The target is a TonB C-terminal domain-containing protein from Flavobacteriales, and the sequence used may represent one domain of it. Its binding site spans two helical segments and nearby loops, where arginines and lysines accompany a leucine, two tyrosines and a few acidic residues.

Target sequence: MAVFLLNKNTQMKQFYLMLFFGLASVGINAQEIDRFPIYPGCERYMKDNQKLNGCLQERLATDLKLYTKDDSKKNAEAKPELVKISFVIDQKGVMKDFELIESESDVASKKLLKRLDELVKYNEKRNRKIEPASYRKRSVQFKVTYLGIQNV

Starting 90-residue minibinder: SKEKKIKNILKYRDEALDVVEKNFSKGKYAKAAKKIKKHLRKIKKDKSAKEIDKSLNKIESLIDKDMGDLDTKEKYKLRKLIYKIDHQLD

A model of the two together, with the target as the first chain:
Amino acid sequence: MAVFLLNKNTQMKQFYLMLFFGLASVGINAQEIDRFPIYPGCERYMKDNQKLNGCLQERLATDLKLYTKDDSKKNAEAKPELVKISFVIDQKGVMKDFELIESESDVASKKLLKRLDELVKYNEKRNRKIEPASYRKRSVQFKVTYLGIQNV
Amino acid sequence: SKEKKIKNILKYRDEALDVVEKNFSKGKYAKAAKKIKKHLRKIKKDKSAKEIDKSLNKIESLIDKDMGDLDTKEKYKLRKLIYKIDHQLD
Repeated sequence: MAVFLLNKNTQMKQFYLMLFFGLASVGINAQEIDRFPIYPGCERYMKDNQKLNGCLQERLATDLKLYTKDDSKKNAEAKPELVKISFVIDQKGVMKDFELIESESDVASKKLLKRLDELVKYNEKRNRKIEPASYRKRSVQFKVTYLGIQNV
Repeated sequence: SKEKKIKNILKYRDEALDVVEKNFSKGKYAKAAKKIKKHLRKIKKDKSAKEIDKSLNKIESLIDKDMGDLDTKEKYKLRKLIYKIDHQLD
């Protein structure tokens, strides 16, 4: 870990590790929140916001990896590239307002945004619903920052 | 072609049945595995896309809820096969 701080090539990976510890949501969400969103498959963590956030980040990464329709052609020399985005989970649990924050390339960012669109449609088709965040028993919107790895 | 898509669906179903049998049919997740295999077996040549979608919905729910505490890497191969079936349905 410390070695990566001395290498410019690993700055994005160090930032990713910080997001893994759940810091990504804290500085962005100005709304008061009792419970974070529950991404499909994270229901057992419903009483632990840090575990809800970690589970959301991990499951989103796994679900996005599942959708590799972009390889109609193989590319054995594809390289991993980092993409940082934000989006909102609204009061109905819908992911929207996708914004690119930072990307190692335009190809990587377009690939991630396309996969997010496909994931949203797949989850809707499979009735895999995000439970929205709550405050005082009311559903509230929640801003997510996501750091992804795209093989380009 | 429609015939090729049906053949692929049944191939991926059989691969998914094998994955479930080999990895989940004993131990903590045996009940979930039994339910998943039941819904996989409902995927047949004579089923409509809508009927197959219903089976996939049940399978995804079982993976998310009844296998929720299992490491996501352990479930990845099964979930990929379910996605491959979905992809054939257009």

All structures and binding effects described here are computed, and none is measured. Initially, binder helix 3 meets target Tyr122, Arg126 and Arg128, while helix 4 runs along target Leu66 and Tyr67 toward Lys125. Each mutant is made from and compared with the reference, the best design up to that point.

Replacing binder leucine 56 with alanine gives a large predicted loss in binding. Leu56, in helix 3, rests against target Arg126, whereas the mutant cannot be placed reliably on the target. A methyl group is probably too short to support the arginine side chain.

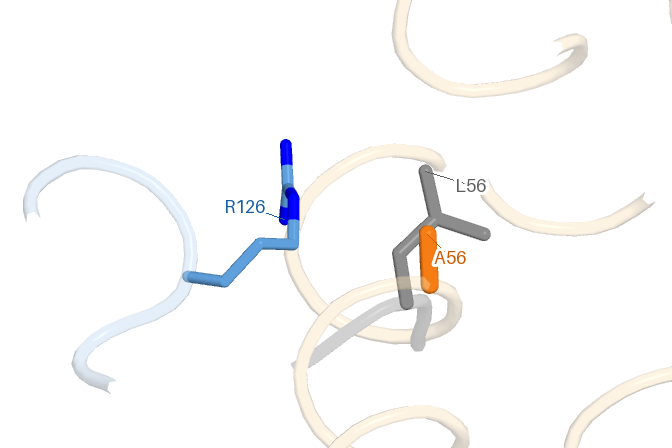
Leucine 56 to alanine, overlaid on the reference pose by target Arg126, with the old side chain gray, the new one orange and target residues blue. Here and below, any dashes link polar atoms that lie close in one sampled model; some don't hold up in repeat predictions, and the text doesn't count them.

With glutamate 60 changed to leucine, the binder is predicted to bind much more weakly. This helix 3 glutamate hydrogen-bonds to target Tyr122 and lies against Arg126 and Arg128. The mutant's pose is uncertain, but leucine can offer neither the hydrogen bond nor a complementary charge.

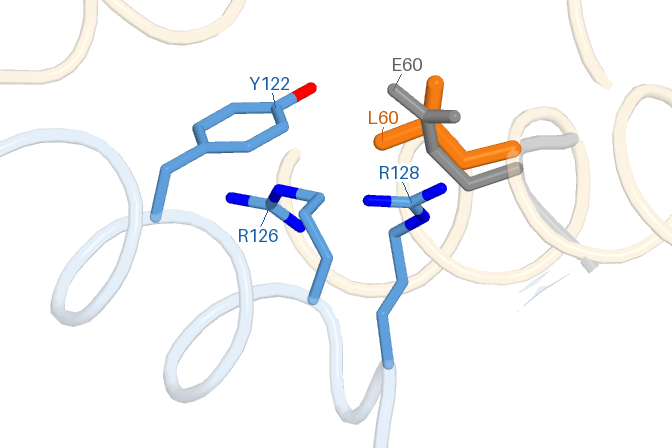
Glutamate 60 to leucine, overlaid on the reference pose with target Tyr122, Arg126 and Arg128.

Lysine 75 to aspartate, in binder helix 4, brings a predicted loss. Lys75 sits near the similarly charged target Arg59, yet aspartate finds no lasting partner. Binder Arg79 also loses its salt bridge to target Asp63 and approaches Arg59, so the repulsion may simply move elsewhere.

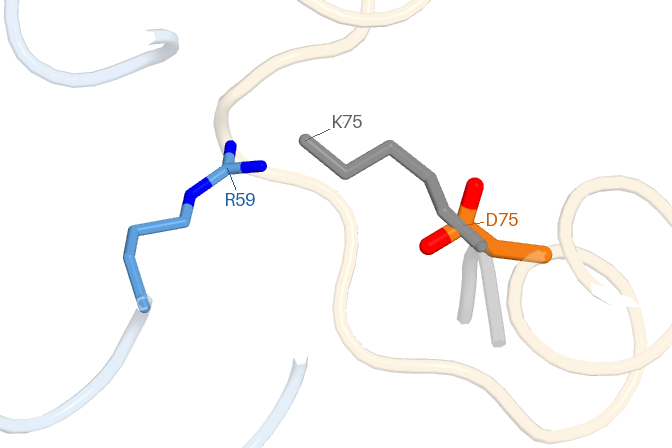
Lysine 75 to aspartate beside target Arg59.

The tyrosine 76 to glutamate mutant is predicted to bind more tightly and becomes the reference. From helix 4, tyrosine contacts target Thr62, Lys65 and Leu66 and hydrogen-bonds to the Lys65 backbone. Glutamate keeps the Leu66 contact and forms a salt bridge with that lysine, while binder Glu60 gains a hydrogen bond to target Tyr67 and a salt bridge to Arg128. Charge pairing appears to suit this spot better than aromatic bulk.

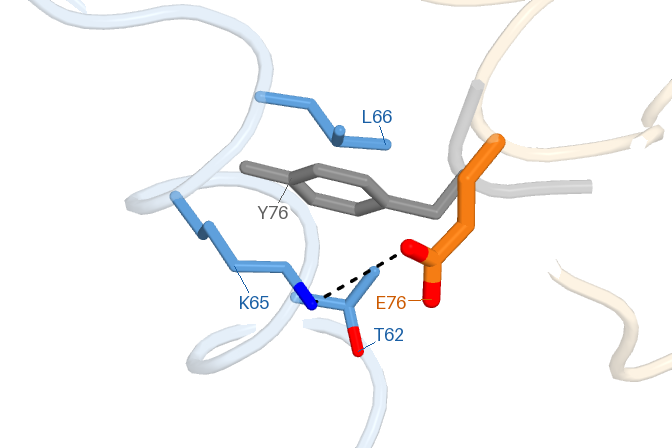
Tyrosine 76 to glutamate with target Thr62, Lys65 and Leu66.

A large predicted loss follows the replacement of binder arginine 79 with asparagine. Although close to target Arg59 and Arg128, this helix 4 arginine pairs with Asp63, lies across Leu66 and Tyr67, and hydrogen-bonds to Tyr67. No dependable pose emerges for the mutant, whose shorter side chain presumably cannot span these partners.

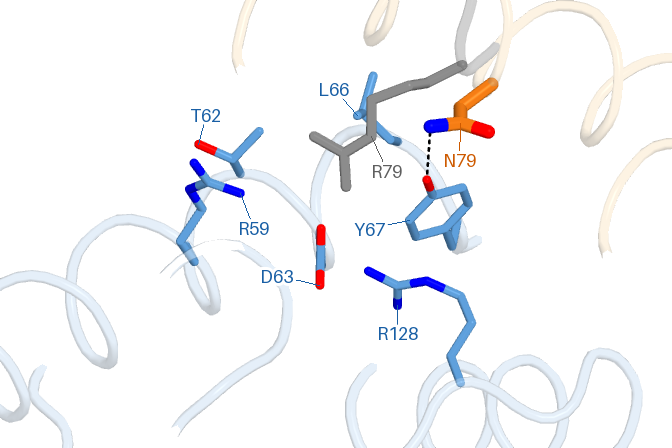
Arginine 79 to asparagine among target Arg59, Asp63, Leu66, Tyr67 and Arg128.

Changing the binder's own lysine 65 to aspartate is predicted to make it bind far more weakly. The lysine, in helix 3, only grazes target Glu43, and aspartate makes no persistent contact. Binder Glu60 loses its hold on target Arg128, and binder Asp64 leaves target Gly41. A negative charge near Glu43 may unsettle this end of the helix.

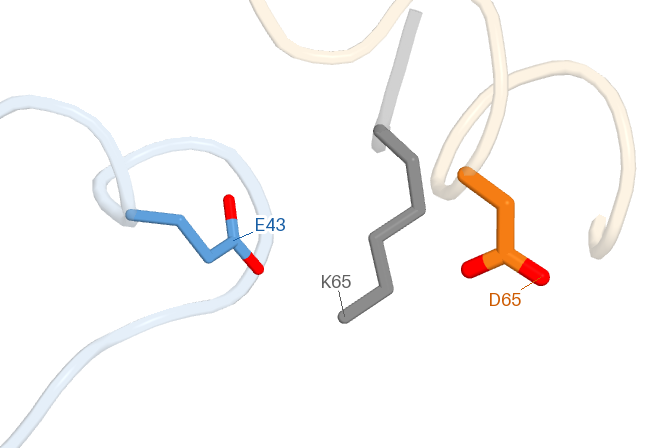
Binder lysine 65 to aspartate near target Glu43.

Arginine 79 to glutamate results in a predicted loss. Glutamate forms a salt bridge with target Arg59 and still touches Leu66 and Tyr67, but arginine's bonds to Asp63 and Tyr67 disappear, as does the hydrogen bond from binder Glu60 to Tyr67. That polar network seems to be worth more than relief from like charges.

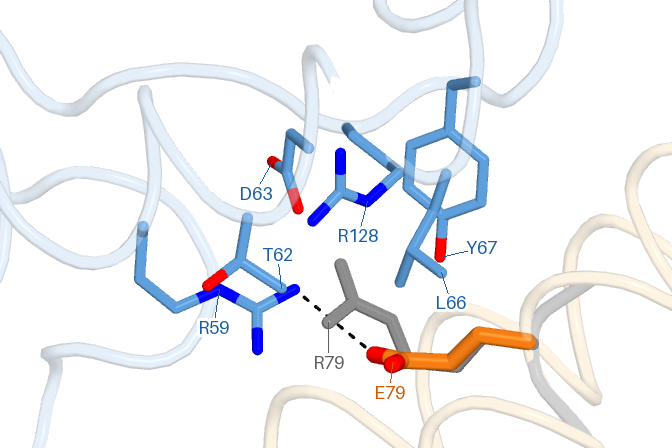
Arginine 79 to glutamate among target Arg59, Asp63, Leu66, Tyr67 and Arg128.

Leucine 56 to alanine, now in the binder carrying Glu76, again produces a large predicted loss. Leucine still contacts target Arg126 in the reference, and the mutant again lacks a trustworthy pose. The salt bridge added on helix 4 apparently cannot compensate.

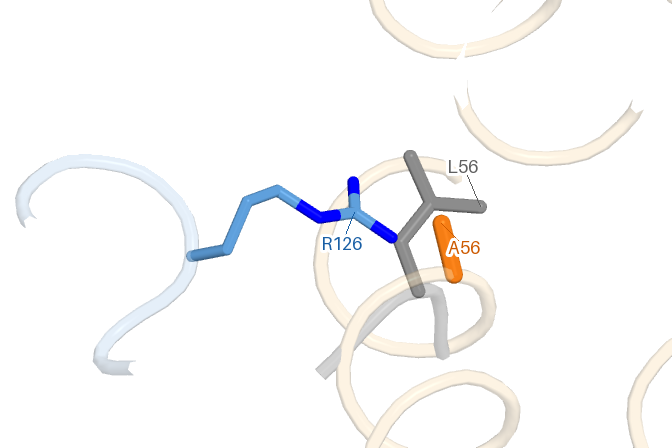
Leucine 56 to alanine beside target Arg126.

A mutant combining aspartate 64 to isoleucine with aspartate 69 to tyrosine is predicted to bind much more weakly. Binder Asp64, in helix 3, touches target Pro40 and Gly41 and forms salt bridges with Arg59 and Arg128, whereas isoleucine merely leans on Arg128. Loop position 69 contacts target Arg44 with either side chain. The lost salt bridges are a plausible cause, although neither replacement is tested alone.

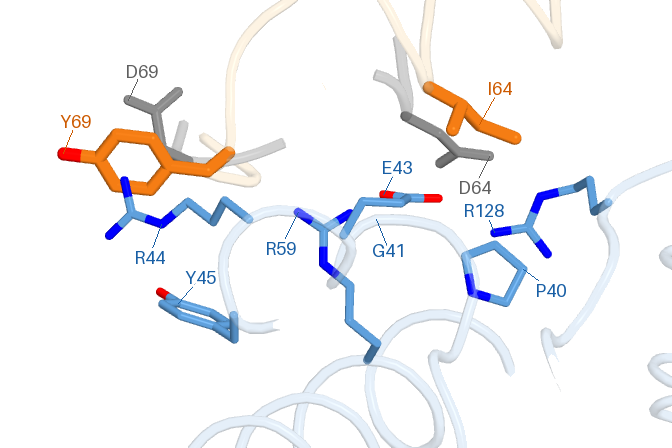
Aspartate 64 to isoleucine and aspartate 69 to tyrosine with target Pro40, Gly41, Arg44, Arg59 and Arg128.

Together, leucine 56 to phenylalanine and glutamate 60 to isoleucine cause a large predicted loss. Phenylalanine maintains contact with target Arg126. Isoleucine still meets Arg126 and Arg128 but lacks glutamate's salt bridge to Arg128 and hydrogen bonds to target Tyr67 and Tyr122. This echoes the result with leucine at position 60, though phenylalanine may also contribute.

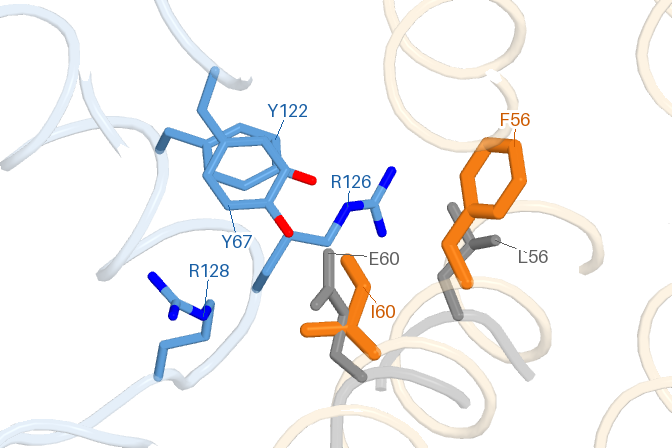
Leucine 56 to phenylalanine and glutamate 60 to isoleucine with target Tyr67, Tyr122, Arg126 and Arg128.

Aspartate 86 to serine, in binder helix 4, yields a large predicted gain and is carried into the reference. Aspartate forms salt bridges with target Lys125 and Arg126. Serine stays against target Tyr122, hydrogen-bonds to Arg126 and makes a backbone hydrogen bond with Lys125, while binder Asp53 loses a backbone hydrogen bond to Arg126. A small, neutral hydroxyl may fit better or cost less to remove from water than a carboxylate, even among basic residues.

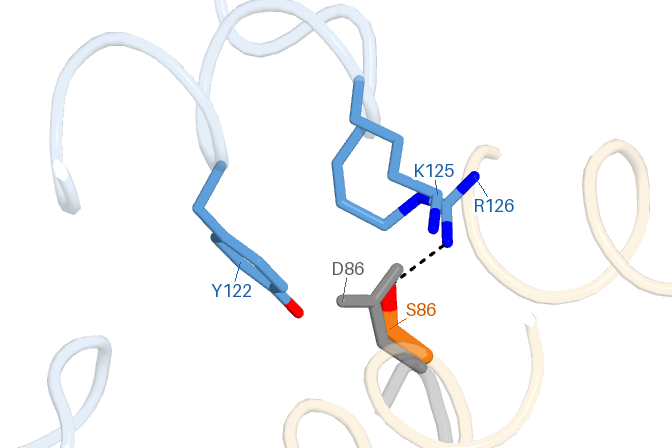
Aspartate 86 to serine with target Tyr122, Lys125 and Arg126.

Predicted binding is essentially unchanged by aspartate 90 to glutamate, which is not kept. The binder's terminal residue trades a salt bridge with target Lys125 for one with Lys69, which binder His87 now also contacts. The two pairings may be of similar value.

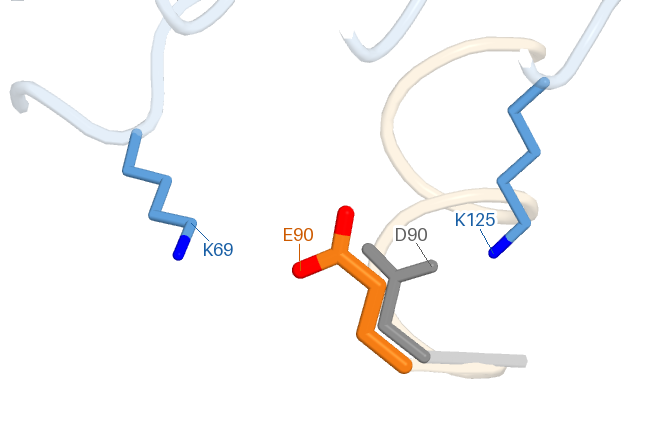
Aspartate 90 to glutamate with target Lys69 and Lys125.

When lysine 37 to methionine accompanies histidine 87 to glutamine, the binder is predicted to bind more tightly, and both replacements enter the reference. Position 37, in helix 2, has no stable target contact before or after, and position 87, in helix 4, only brushes target Lys69 in both. The contacts do not explain the gain, and neither replacement can be credited alone.

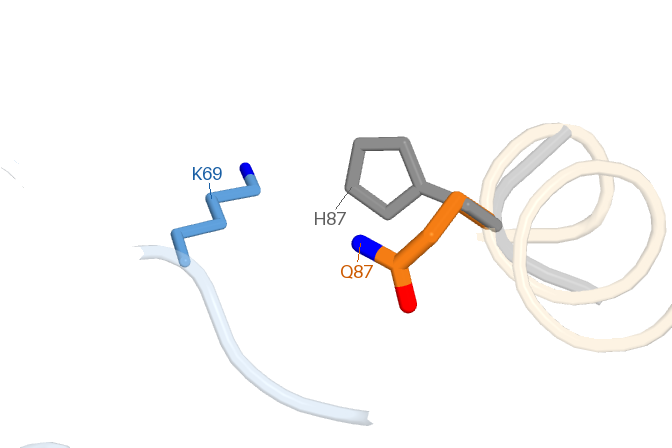
Histidine 87 to glutamine near target Lys69.

Asparagine 57 to glycine leads to a large predicted loss. This helix 3 asparagine lies against target Arg126 and hydrogen-bonds to it, whereas glycine hardly reaches it. Binder Glu60 also disengages from target Arg128, and binder Ser86 from target Tyr122. The missing side chain probably loosens the surrounding interface, and glycine may destabilize the helix too.

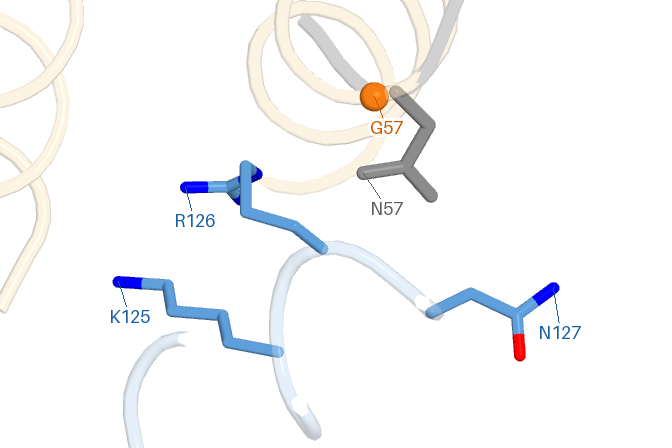
Asparagine 57 to glycine with target Lys125, Arg126 and Asn127.

The aspartate 53 to glutamate mutant is predicted to bind about as tightly as the reference, which is retained. The longer helix 3 side chain keeps the salt bridge to target Arg126 and adds one to Lys125. Its extra flexibility may offset the added attraction.

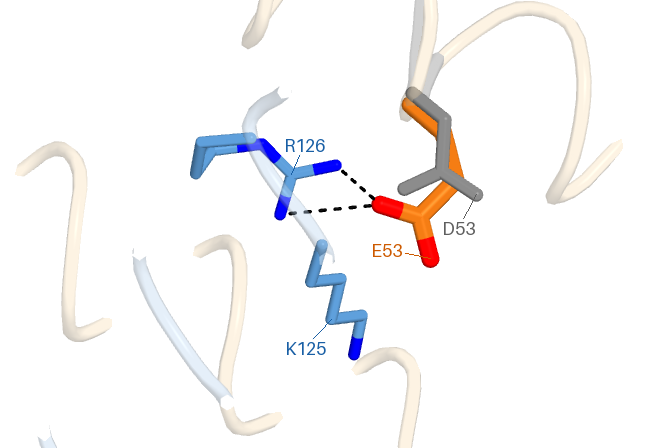
Aspartate 53 to glutamate with target Lys125 and Arg126.

Changing asparagine 57 to glutamate gives a binder predicted to bind far more weakly. Glutamate still touches target Arg126 but hydrogen-bonds to Asn127 instead, and binder Glu60 again loses its salt bridge to target Arg128. Taken with the glycine result, this suggests that asparagine's bond to Arg126 helps align neighboring contacts.

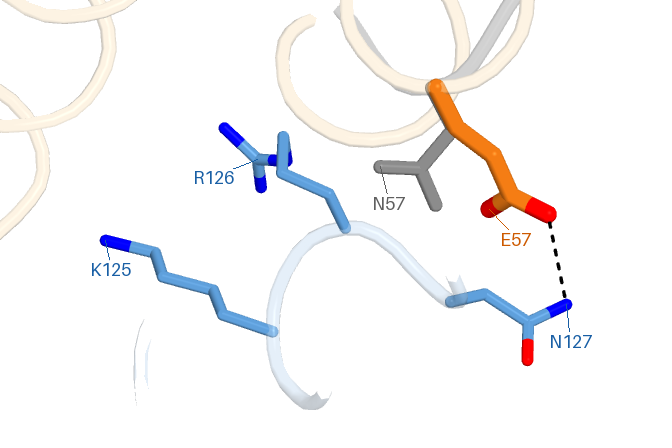
Asparagine 57 to glutamate with target Lys125, Arg126 and Asn127.

For lysine 75 to arginine, the outcome is a predicted loss. The positive charge remains near target Arg59, while binder Glu60 and Glu76 lose their salt bridges to target Arg128 and Lys65, respectively. Binder Lys80 also gives up its hydrogen bond to the target Leu66 backbone. The bulkier group may shift the interface.

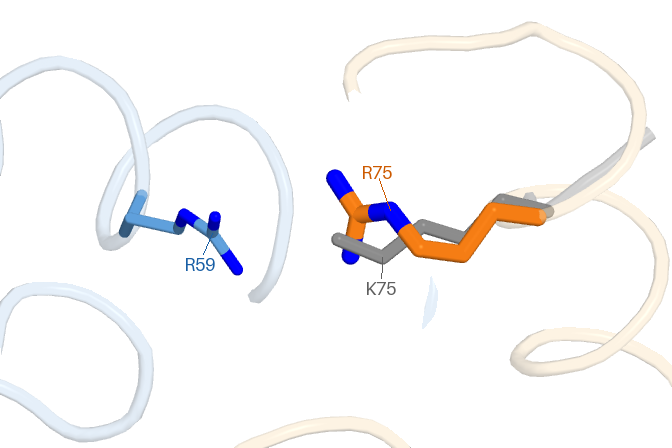
Lysine 75 to arginine beside target Arg59.

Pairing aspartate 69 to glutamate with arginine 79 to phenylalanine incurs a large predicted loss. In the reference, binder Asp69 touches target Arg44 and binder Arg79 bonds to target Asp63 and Tyr67. The mutant's placement is too uncertain to assign contacts. Losing arginine's polar bonds would fit the other results at position 79, but the loop replacement may share responsibility.

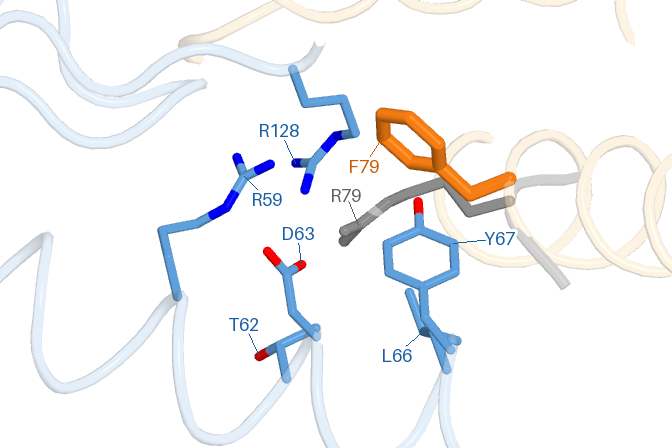
Arginine 79 to phenylalanine among target Arg59, Asp63, Leu66, Tyr67 and Arg128.

The best design overall carries lysine 37 to methionine, tyrosine 76 to glutamate, aspartate 86 to serine and histidine 87 to glutamine. It is predicted to bind much more tightly than the starting binder, through a confidently modelled interface.

Final sequence: SKEKKIKNILKYRDEALDVVEKNFSKGKYAKAAKKIMKHLRKIKKDKSAKEIDKSLNKIESLIDKDMGDLDTKEKEKLRKLIYKISQQLD

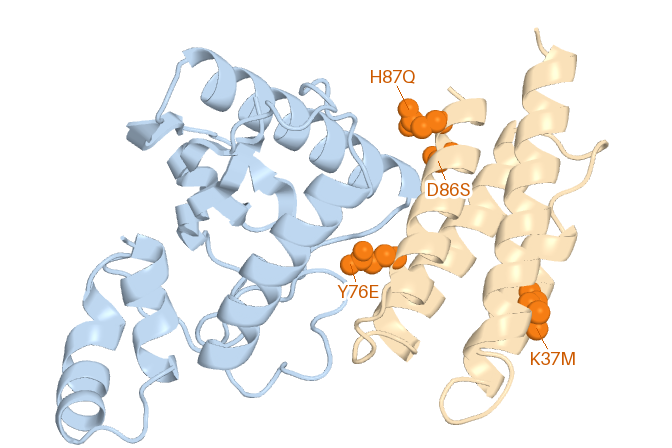
The final complex, with the target pale blue, the binder pale orange and side chains that differ from the start as orange spheres.

Against this target, the predictions favor a helix 3 that surrounds target Arg126 with an acid of either length at binder position 53, leucine at 56 and asparagine at 57. They favor Glu60 to link target Tyr67, Tyr122 and Arg128, probably supported by binder Asp64, and they favor binder Lys65, which pairs with target Glu43 in the final model. On helix 4, the preferred residues are Glu76 opposite target Lys65, Arg79 reaching target Asp63 and Tyr67, and a small polar Ser86 beside target Tyr122 and Arg126. Binder Lys80 and Tyr83 cover target Leu66 and the neighboring tyrosines, although no alternatives are tested, and Met37 and Gln87 are supported only as a pair.

The predictions disfavor trimming binder position 56 or 57, placing an acid at 57 or 65, making 60 and perhaps 64 hydrophobic, and exchanging Lys75 or Arg79 merely because a like charge lies nearby. Although the site is rich in basic residues, the models reward well-placed hydrogen bonds and particular salt bridges more than negative charge in general.